Client: The target is an SMI1/KNR4 family protein from Eubacteriales: MTIQDLQTRLFELDIPHYYYNICGSGDDEEQRICLMNENGKWVVYYSEDGDRMEVSEYADESQACEDCLSRLSN

The starting nanobody, numbered sequentially, is: QVQLVESGGGLVQAGGSLRLSCAASGRTSILLRMGWFRQAPGKEREFVAAISVRVGRTYYADSVKGRFTISRDNAKNTVYLQMNSLKPEDTAVYYCAATDGPSRYPDSASVYAYWGQGTQVTVSS

A model of the two together, with the target as the first chain:
């Protein structure tokens, strides 16, 4: 699963784009599930008050995208 | 599409306690933050407390810290405000409020899309 596949799946599930931030896809991270690439490492987290919470890190883009989808579809 | 209904208000003596409830119904899955505001006669509506639905992080106005506790029952979509050591200056109409989606400023009334009708709290000296 690529980032493009993830965004397609989120649209098909009617998950509004303002509920997540995928590599800067939104203008804010607050109270959102975020997926970022940081120095070749994929990071999935929930952000509140500038704190990253529920942080998971992946070497593989597909695993990070599946985690992000699972959090947003649950 | 969300209704909020407050209960638990009333008359209490200074130093006493009350517990407010706010039941949410309708499309409650979109609610990411719920909170309490209050308005005394002749004053602006002011923030009291808020809770993040996902992680349970709480926010309080300085005037109520240590006296009031906000909590949530996930199974019932109900938010509570436990008010202890009540003072006459706590006298107000208390409003439950909820956001529509993500929000940044838990203490700003402008980020809350849904409001209850309010419940009166009167603290006699």
């Amino acid at each position: 699963m690529t980032i493009q596949d993830l965004q397609t799946r989120l649209f098909e599930l009617d998950i509004p784009h303002y509920y997540y931030n995928i590599c800067g896809s939104g203008d804010d991270e607050e109270q959102r599930i975020c997926l970022m690439n940081e120095n070749g490492k994929w990071v999935v987290y929930y952000s509140e008050d500038g704190d990253r919470m529920e942080v998971s890190e992946y070497a593989d883009e597909s695993q990070a995208c599946e985690d992000c989808l699972s959090r947003l579809s649950n | 599409q969300v209704q909020l209904v407050e209960s638990g208000g009333g008359l209490v003596q200074a130093g006493g306690s009350l517990r407010l409830s706010c039941a949410a119904s309708g499309r409650t899955s979109i609610l990411l933050r719920m909170g309490w505001f209050r308005q005394a006669p002749g004053k602006e509506r002011e923030f009291v407390a808020a809770i993040s639905v996902r992680v349970g992080r709480t926010y309080y106005a300085d005037s109520v810290k240590g006296r009031f506790t906000i909590s949530r029952d996930n199974a019932k979509n109900t938010v509570y405000l436990q008010m202890n050591s009540l003072k006459p200056e706590d006298t107000a109409v208390y409003y439950c409020a909820a956001t529509d989606g993500p929000s940044r400023y838990p203490d700003s009334a402008s980020v809350y899309a849904y409001w209850g009708q309010g419940t009166q709290v009167t603290v006699s000296s």

Consultant: Every structure and outcome here is predicted by computation rather than measured.

Client: What does Arg104→Tyr do in the binder's CDR3? The arginine forms a salt bridge with target Asp28 and rests against target Glu30.

Consultant: It is expected to hurt badly, leaving no reliable binding pose. Tyrosine has no positive charge, which this acidic loop probably favors.

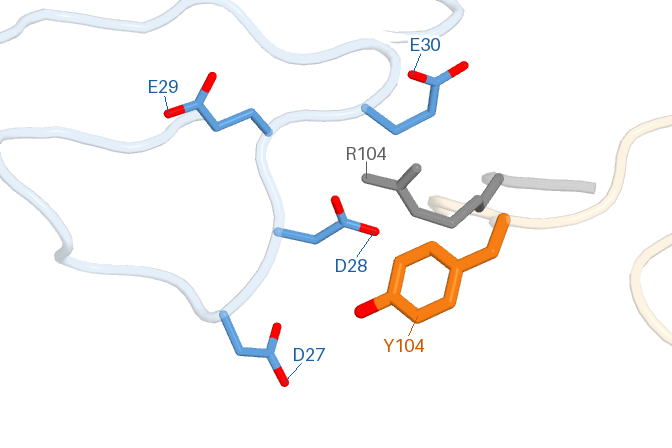
Arg104→Tyr overlaid on the earlier pose near target Asp28 and Glu30, with the old side chain gray, the new orange and target residues blue. In every panel, a dashed line is a polar contact in that particular model; the description keeps to bonds found in a majority of the models.

Client: Take Ile30→Val/Leu32→Ile/Arg33→Lys in CDR1. Ile30 grazes target Tyr19. Leu32 leans on that ring and makes a backbone hydrogen bond to target Gln31, while Arg33 bonds to target Gln31 and Glu48.

Consultant: Conservative as they look, these changes are expected to hurt greatly. The mutant finds no dependable placement, and no one change can be blamed.

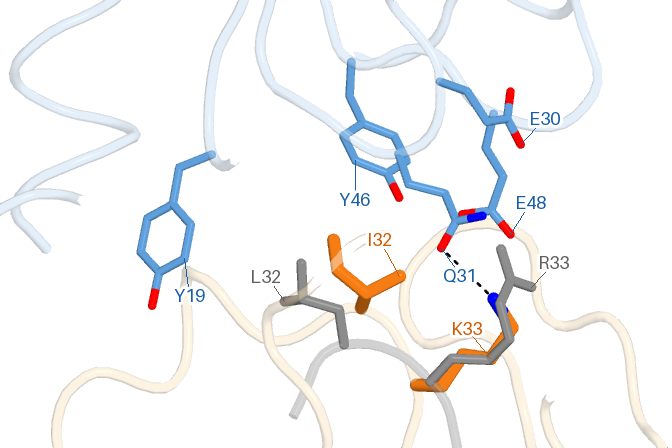
Leu32→Ile/Arg33→Lys beside target Tyr19, Gln31 and Glu48.

Client: And Arg33→Lys/Ser52→Gly/Ser103→Tyr? Besides Arg33's bonds, this involves hydrogen bonds from Ser52 in CDR2 to target Glu48, and from Ser103 in CDR3 to target Gln31.

Consultant: Expect it to hurt severely, with the pose uncertain. Glycine lacks serine's hydroxyl and tyrosine is much bulkier, so several polar links may be disturbed together.

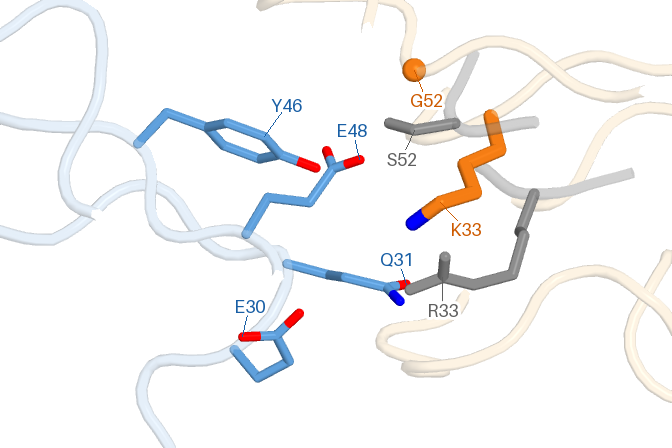
Arg33→Lys/Ser52→Gly near target Gln31 and Glu48.

Client: What about Leu32→Ala/Tyr59→Phe/Pro102→Met? Leu32 meets target Tyr19 and Gln31, Tyr59 hydrogen-bonds to target Glu48 and Asp49, and Pro102 nestles among target Tyr18, Tyr19, Gln31 and Arg32.

Consultant: That is expected to hurt a lot, and no clear pose emerges. The mutant gives up leucine's bulk, a hydroxyl and a rigid ring, any of which could matter.

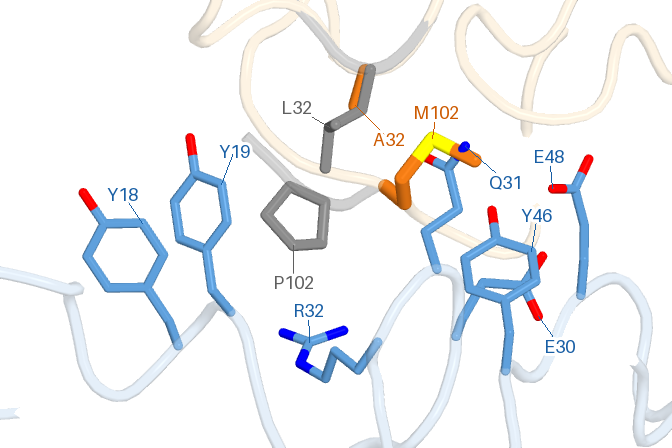
Leu32→Ala/Pro102→Met overlaid on the earlier pose near target Tyr18, Tyr19 and Gln31.

Client: How does Ile30→Leu/Tyr59→Asp/Ser103→Ile fare? The old residues respectively brush target Tyr19, bond to target Glu48 and Asp49, and bond to target Gln31.

Consultant: It is expected to hurt heavily, without a settled arrangement. Aspartate facing two target carboxylates would plausibly be repelled, though the other changes may contribute.

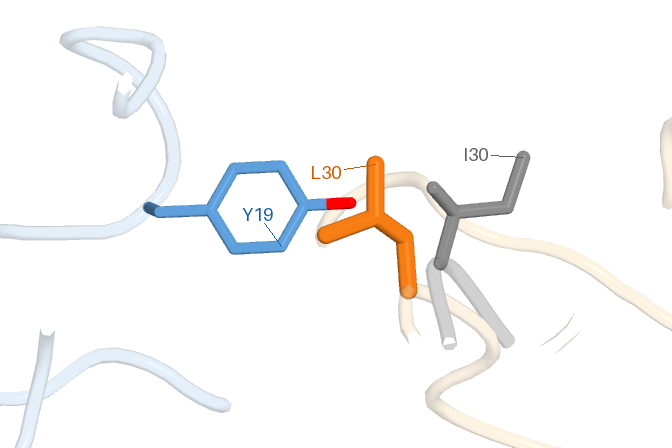
Ile30→Leu overlaid on the earlier pose beside target Tyr19.

Client: Consider Val55→Lys/Arg57→Lys/Gly101→Tyr. Val55 lies against target Tyr46 and Met53. Arg57 bonds to the backbone of target Glu48 and pairs with target Asp49 and Asp51. Gly101 only skims target Tyr19 and Gln31.

Consultant: This is expected to help, and becomes the running best. Lys55 forms salt bridges with target Asp49 and Asp51 while touching target Glu48 and Met53. Lys57 keeps the bridge to target Asp49, and Tyr101 meets target Tyr18.

The pose also shifts. Binder Leu32 moves from target Tyr19 to Tyr46, binder Ile30 and Asp100 engage target Tyr19, and binder Arg33 loses both its bonds. Added positive charge at an acidic patch and a new aromatic contact are plausible reasons, but their shares cannot be separated.

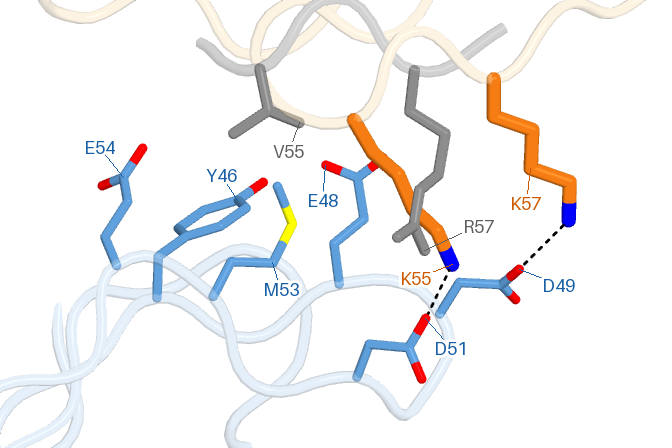
Val55→Lys/Arg57→Lys near target Glu48, Asp49, Asp51 and Met53.

Client: On that design, what does Ser103→Arg do? The serine now holds target Gln31 through a backbone hydrogen bond.

Consultant: It is expected to hurt sharply, and the docking becomes unreliable. Arginine could in principle make the same backbone bond, so its size or charge may be unsuitable here.

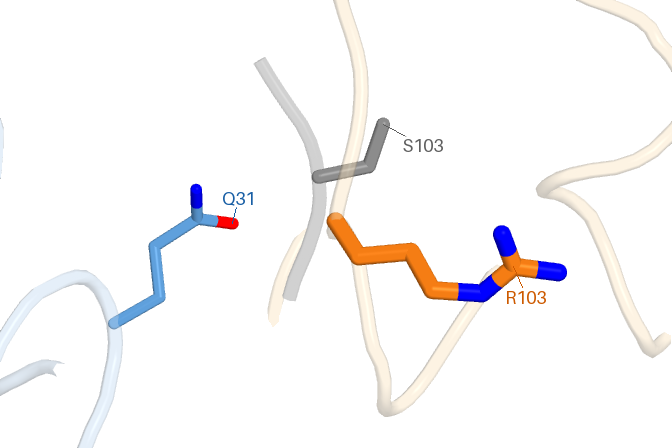
Ser103→Arg overlaid on the earlier pose beside target Gln31.

Client: And Ser29→Phe in CDR1, where the serine hardly reaches target Asn74?

Consultant: The change is expected to help, giving a new running best. Phe29 lies against target Ser73 and Asn74, at the chain's end. Its broad ring probably covers surface that serine cannot, and the gain comes despite binder Lys55 losing its bridge to target Asp49.

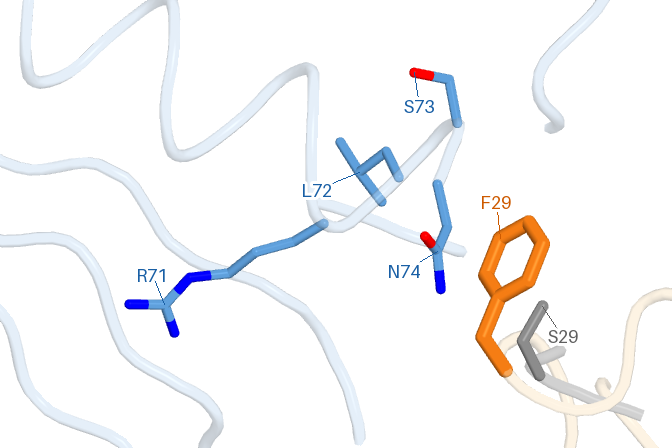
Ser29→Phe beside target Ser73 and Asn74.

Client: What of Arg54→Ile/Lys55→Gln/Asp100→Pro? Arg54 rests on target Tyr46 and pairs with target Glu54, Lys55 pairs with target Asp51, and Asp100 hydrogen-bonds to target Tyr19.

Consultant: Together they are expected to hurt substantially, leaving the placement unresolved. Two positive charges facing acidic partners disappear, and proline may also distort CDR3.

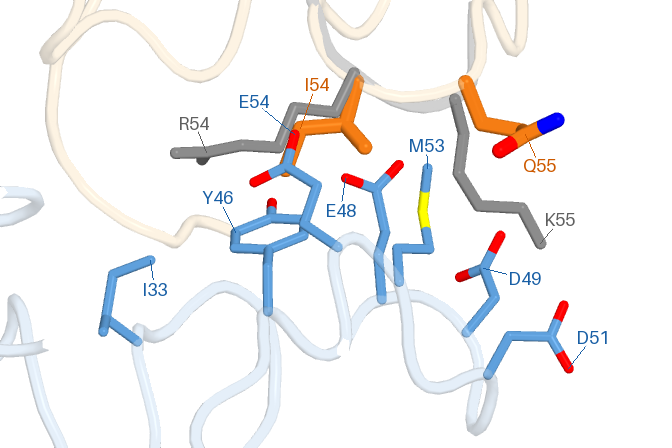
Arg54→Ile/Lys55→Gln overlaid on the earlier pose near target Tyr46, Asp51 and Glu54.

Client: How about Arg27→Ser/Phe29→Leu/Asp100→Tyr? Arg27 has no lasting target contact, Phe29 covers target Ser73 and Asn74, and Asp100 bonds to target Tyr19.

Consultant: This mutant is expected to hurt considerably, although it still docks. Neither Ser27 nor Leu29 holds a steady contact, and Tyr100 bonds to target Tyr19 through backbone. Binder Leu32 trades target Tyr46 for Gln31, and binder Lys55 regains target Asp49. Meanwhile, binder Ile30 leaves target Tyr19 and binder Pro102 leaves target Gln31. The lost packing probably outweighs the gains.

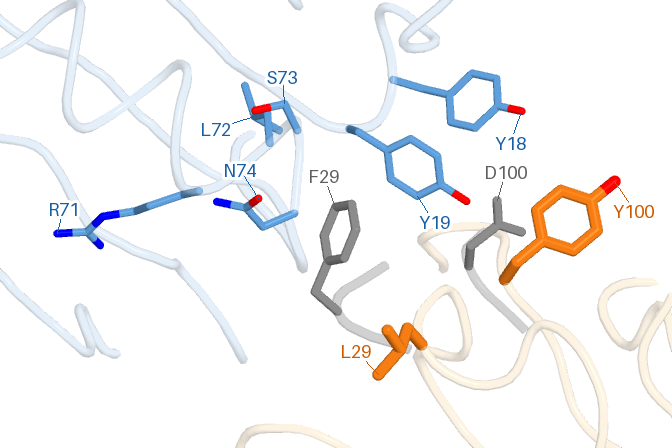
Phe29→Leu/Asp100→Tyr near target Tyr19, Ser73 and Asn74.

Client: Take Leu32→Ser/Lys55→Ala/Pro102→Tyr. Leu32 touches target Tyr46, Lys55 bridges to target Asp51, and Pro102 sits against target Tyr18, Gln31 and Arg32.

Consultant: Expect these to hurt greatly, with no trustworthy pose. Lost nonpolar contact, a missing charge and crowding at binder position 102 are all candidates.

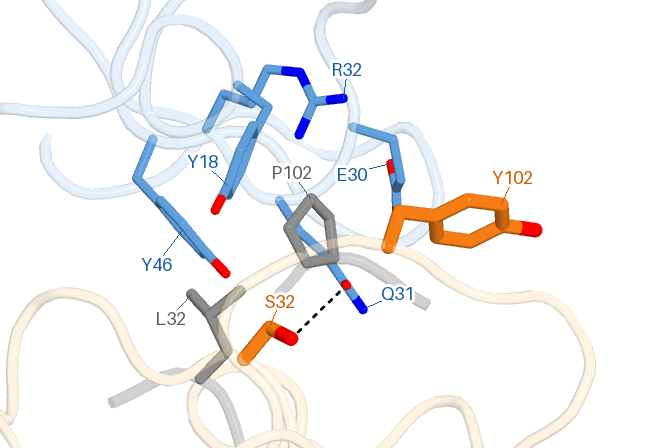
Leu32→Ser/Pro102→Tyr near target Tyr18, Gln31 and Tyr46.

Client: And Leu32→Val/Ser52→Ala/Pro102→Asn? Leu32 and Pro102 have those same partners, and Ser52 bonds to target Glu48.

Consultant: The combination is expected to hurt badly, and no convincing complex forms. Alanine cannot supply the hydroxyl bond, and asparagine may leave CDR3 less rigid.

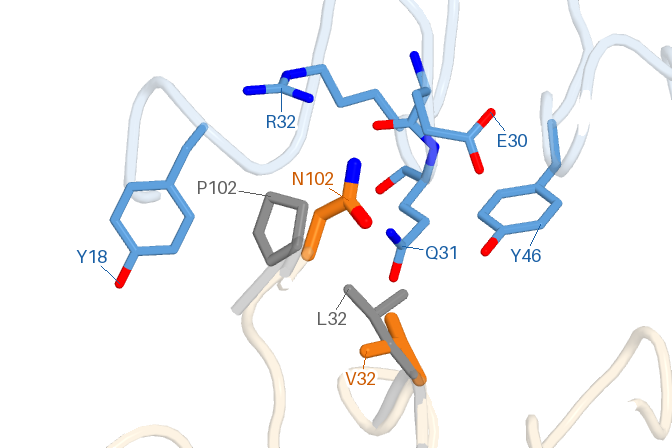
Leu32→Val/Pro102→Asn overlaid on the earlier pose near target Tyr18, Gln31 and Tyr46.

Client: What happens with Leu32→Arg/Arg33→His/Arg54→Lys? Leu32 leans on target Tyr46, Arg33 now scarcely meets target Gln31, and Arg54 contacts target Tyr46 and Glu54.

Consultant: They are expected to help, and the mutant takes over as the running best. Binder Arg32 keeps contact with target Tyr46 and hydrogen-bonds to the backbone of target Gln31. His33 also bonds to target Gln31, while Lys54 retains the packing on target Tyr46 and the bridge to target Glu54. Elsewhere, binder Lys55 recovers its bridge to target Asp49, and binder Arg104 settles against target Glu30. Adding polar bonds while keeping the packing may explain the gain, though no change is isolated.

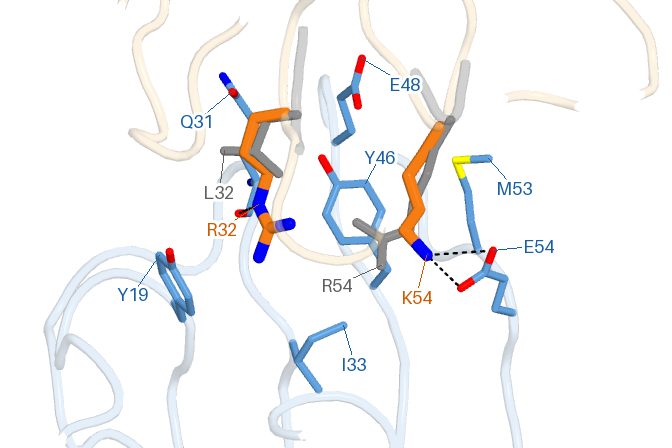
Leu32→Arg/Arg54→Lys near target Gln31, Tyr46 and Glu54.

Client: From there, what about Lys54→Ile/Lys55→Arg/Asp100→Leu? The lysines pair with target Glu54, Asp49 and Asp51, and Asp100 bonds to target Tyr19.

Consultant: That is expected to hurt severely, with the pose in doubt. Arginine preserves one charge, but the two nonpolar replacements cannot make the old polar links, which may be the cause.

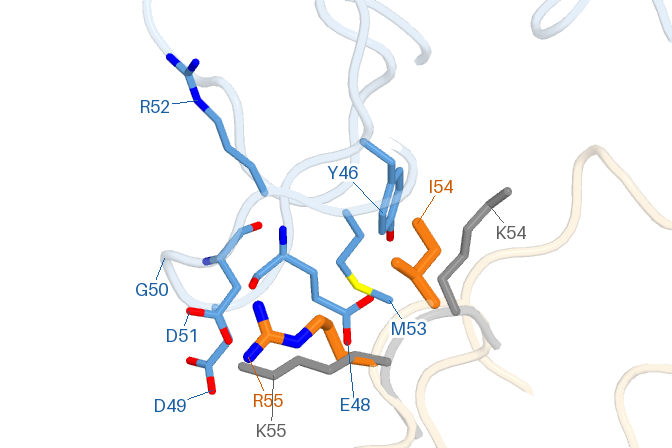
Lys54→Ile/Lys55→Arg overlaid on the earlier pose near target Tyr46, Asp49 and Asp51.

Client: And Phe29→Leu alone, replacing the ring against target Ser73 and Asn74?

Consultant: It is expected to hurt, though not drastically. Leu29 only brushes target Asn74, much as serine did. Being hydrophobic seems insufficient without the ring's reach.

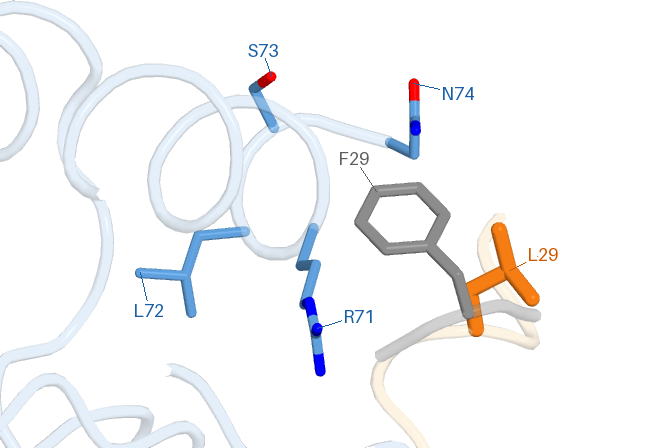
Phe29→Leu beside target Ser73 and Asn74.

Client: What does Pro102→Ala do, given proline's contacts with target Tyr18, Gln31 and Arg32?

Consultant: This one change is expected to hurt greatly, leaving no credible pose. Alanine is unlikely to crowd anything, so proline's shape or its restraint on the backbone probably matters.

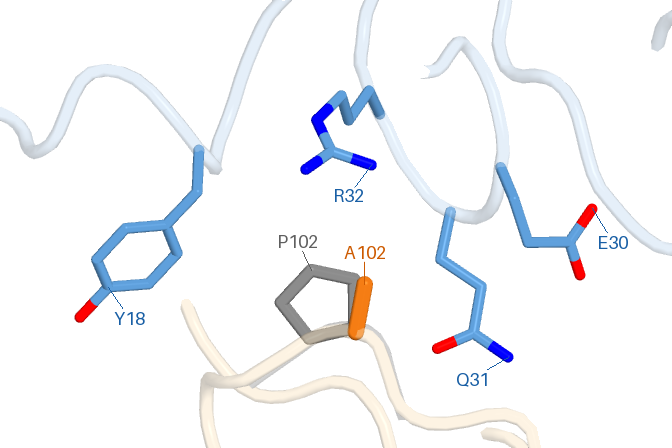
Pro102→Ala near target Tyr18, Gln31 and Arg32.

Client: How does Ile30→Phe/Pro102→Lys/Ser103→Ala fare? Ile30 rests on target Tyr19, Pro102 fills the same niche, and Ser103 bonds through backbone to target Gln31.

Consultant: Expect it to hurt heavily, with no defined placement. Losing proline could suffice, so this says little about the other changes.

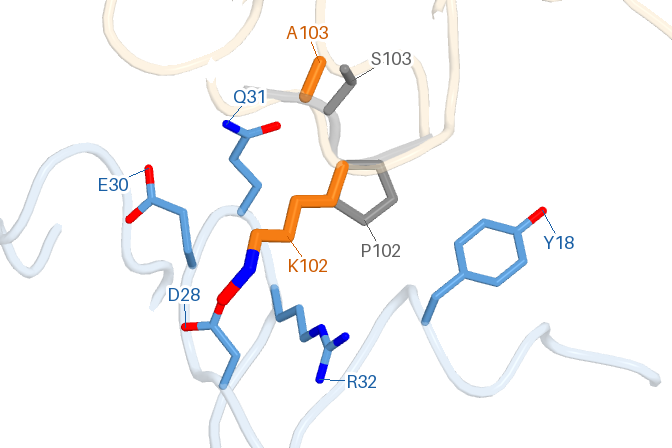
Pro102→Lys/Ser103→Ala near target Tyr18, Gln31 and Arg32.

Client: And Arg32→Asp/Pro102→Val/Arg104→Lys? Binder Arg32 holds target Gln31 and Tyr46, Pro102 adjoins target Tyr18, Gln31 and Arg32, and Arg104 pairs with target Asp28.

Consultant: These are expected to hurt a great deal, and the docking is unclear. Beyond removing proline, the mutant brings negative charge toward an acidic face, which probably suits it poorly.

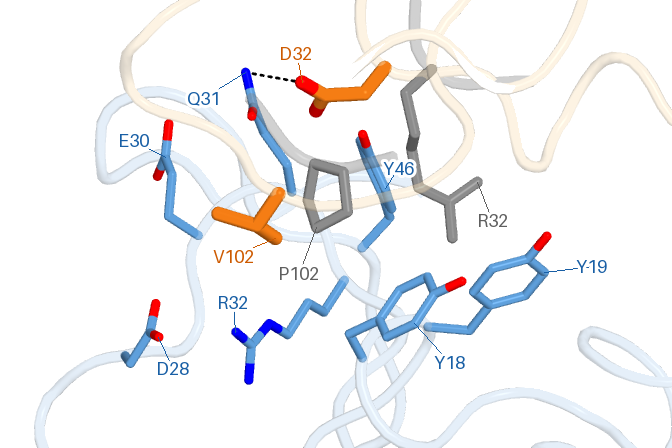
Arg32→Asp/Pro102→Val near target Tyr18, Gln31 and Tyr46.

Client: What about Phe29→Tyr/Ser52→Leu/Asp100→Gln? Phe29 covers target Ser73 and Asn74, Ser52 bonds to target Glu48, and Asp100 to target Tyr19.

Consultant: The mutant is expected to hurt markedly, yielding no dependable pose. Leucine puts nonpolar bulk where a small hydroxyl met a carboxylate, a plausible but unisolated cause.

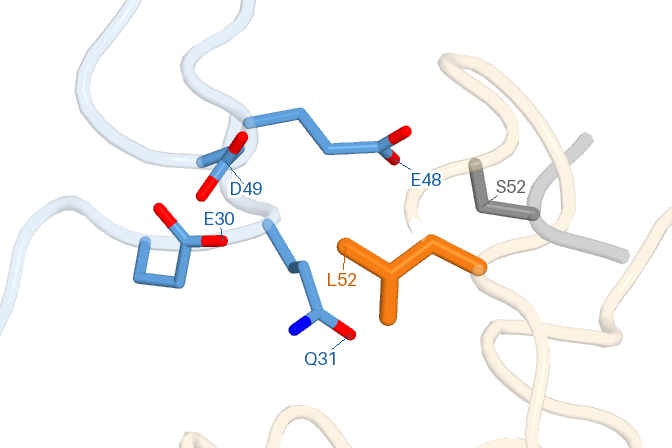
Ser52→Leu near target Glu48 and Asp49.

Client: Which design comes out best overall?

Consultant: The one carrying Ser29→Phe/Leu32→Arg/Arg33→His/Arg54→Lys/Val55→Lys/Arg57→Lys/Gly101→Tyr. It is predicted to bind far better than the start, with a confidently modelled interface: QVQLVESGGGLVQAGGSLRLSCAASGRTFILRHMGWFRQAPGKEREFVAAISVKKGKTYYADSVKGRFTISRDNAKNTVYLQMNSLKPEDTAVYYCAATDYPSRYPDSASVYAYWGQGTQVTVSS

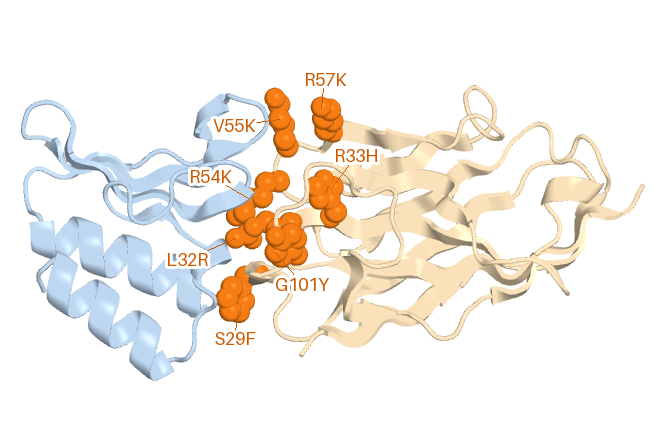
The final complex, with the target pale blue, the binder pale orange and side chains that differ from the start as orange spheres.

Client: So what does this target want from a binder?

Consultant: The predictions favor positive charge facing its acidic residues: binder Lys54, Lys55 and Lys57 toward target Glu54, Asp51 and Asp49, and binder Arg104 toward target Asp28. They favor hydrogen bonds from binder Arg32, His33 and Ser103 to target Gln31, from binder Ser52 to target Glu48, and from binder Asp100 to target Tyr19. Packing comes from binder Phe29 at the target's C-terminus, Ile30 on target Tyr19, and Tyr101 and Pro102 on target Tyr18.

Single changes give the firmest guidance: keep the binder's ring at 29, proline at 102, serine at 103 and arginine at 104. More tentatively, since the evidence comes from combined changes, the predictions disfavor removing CDR2's positive charges, replacing binder Ser52 or Asp100, and placing acidic side chains at binder positions 32 or 59.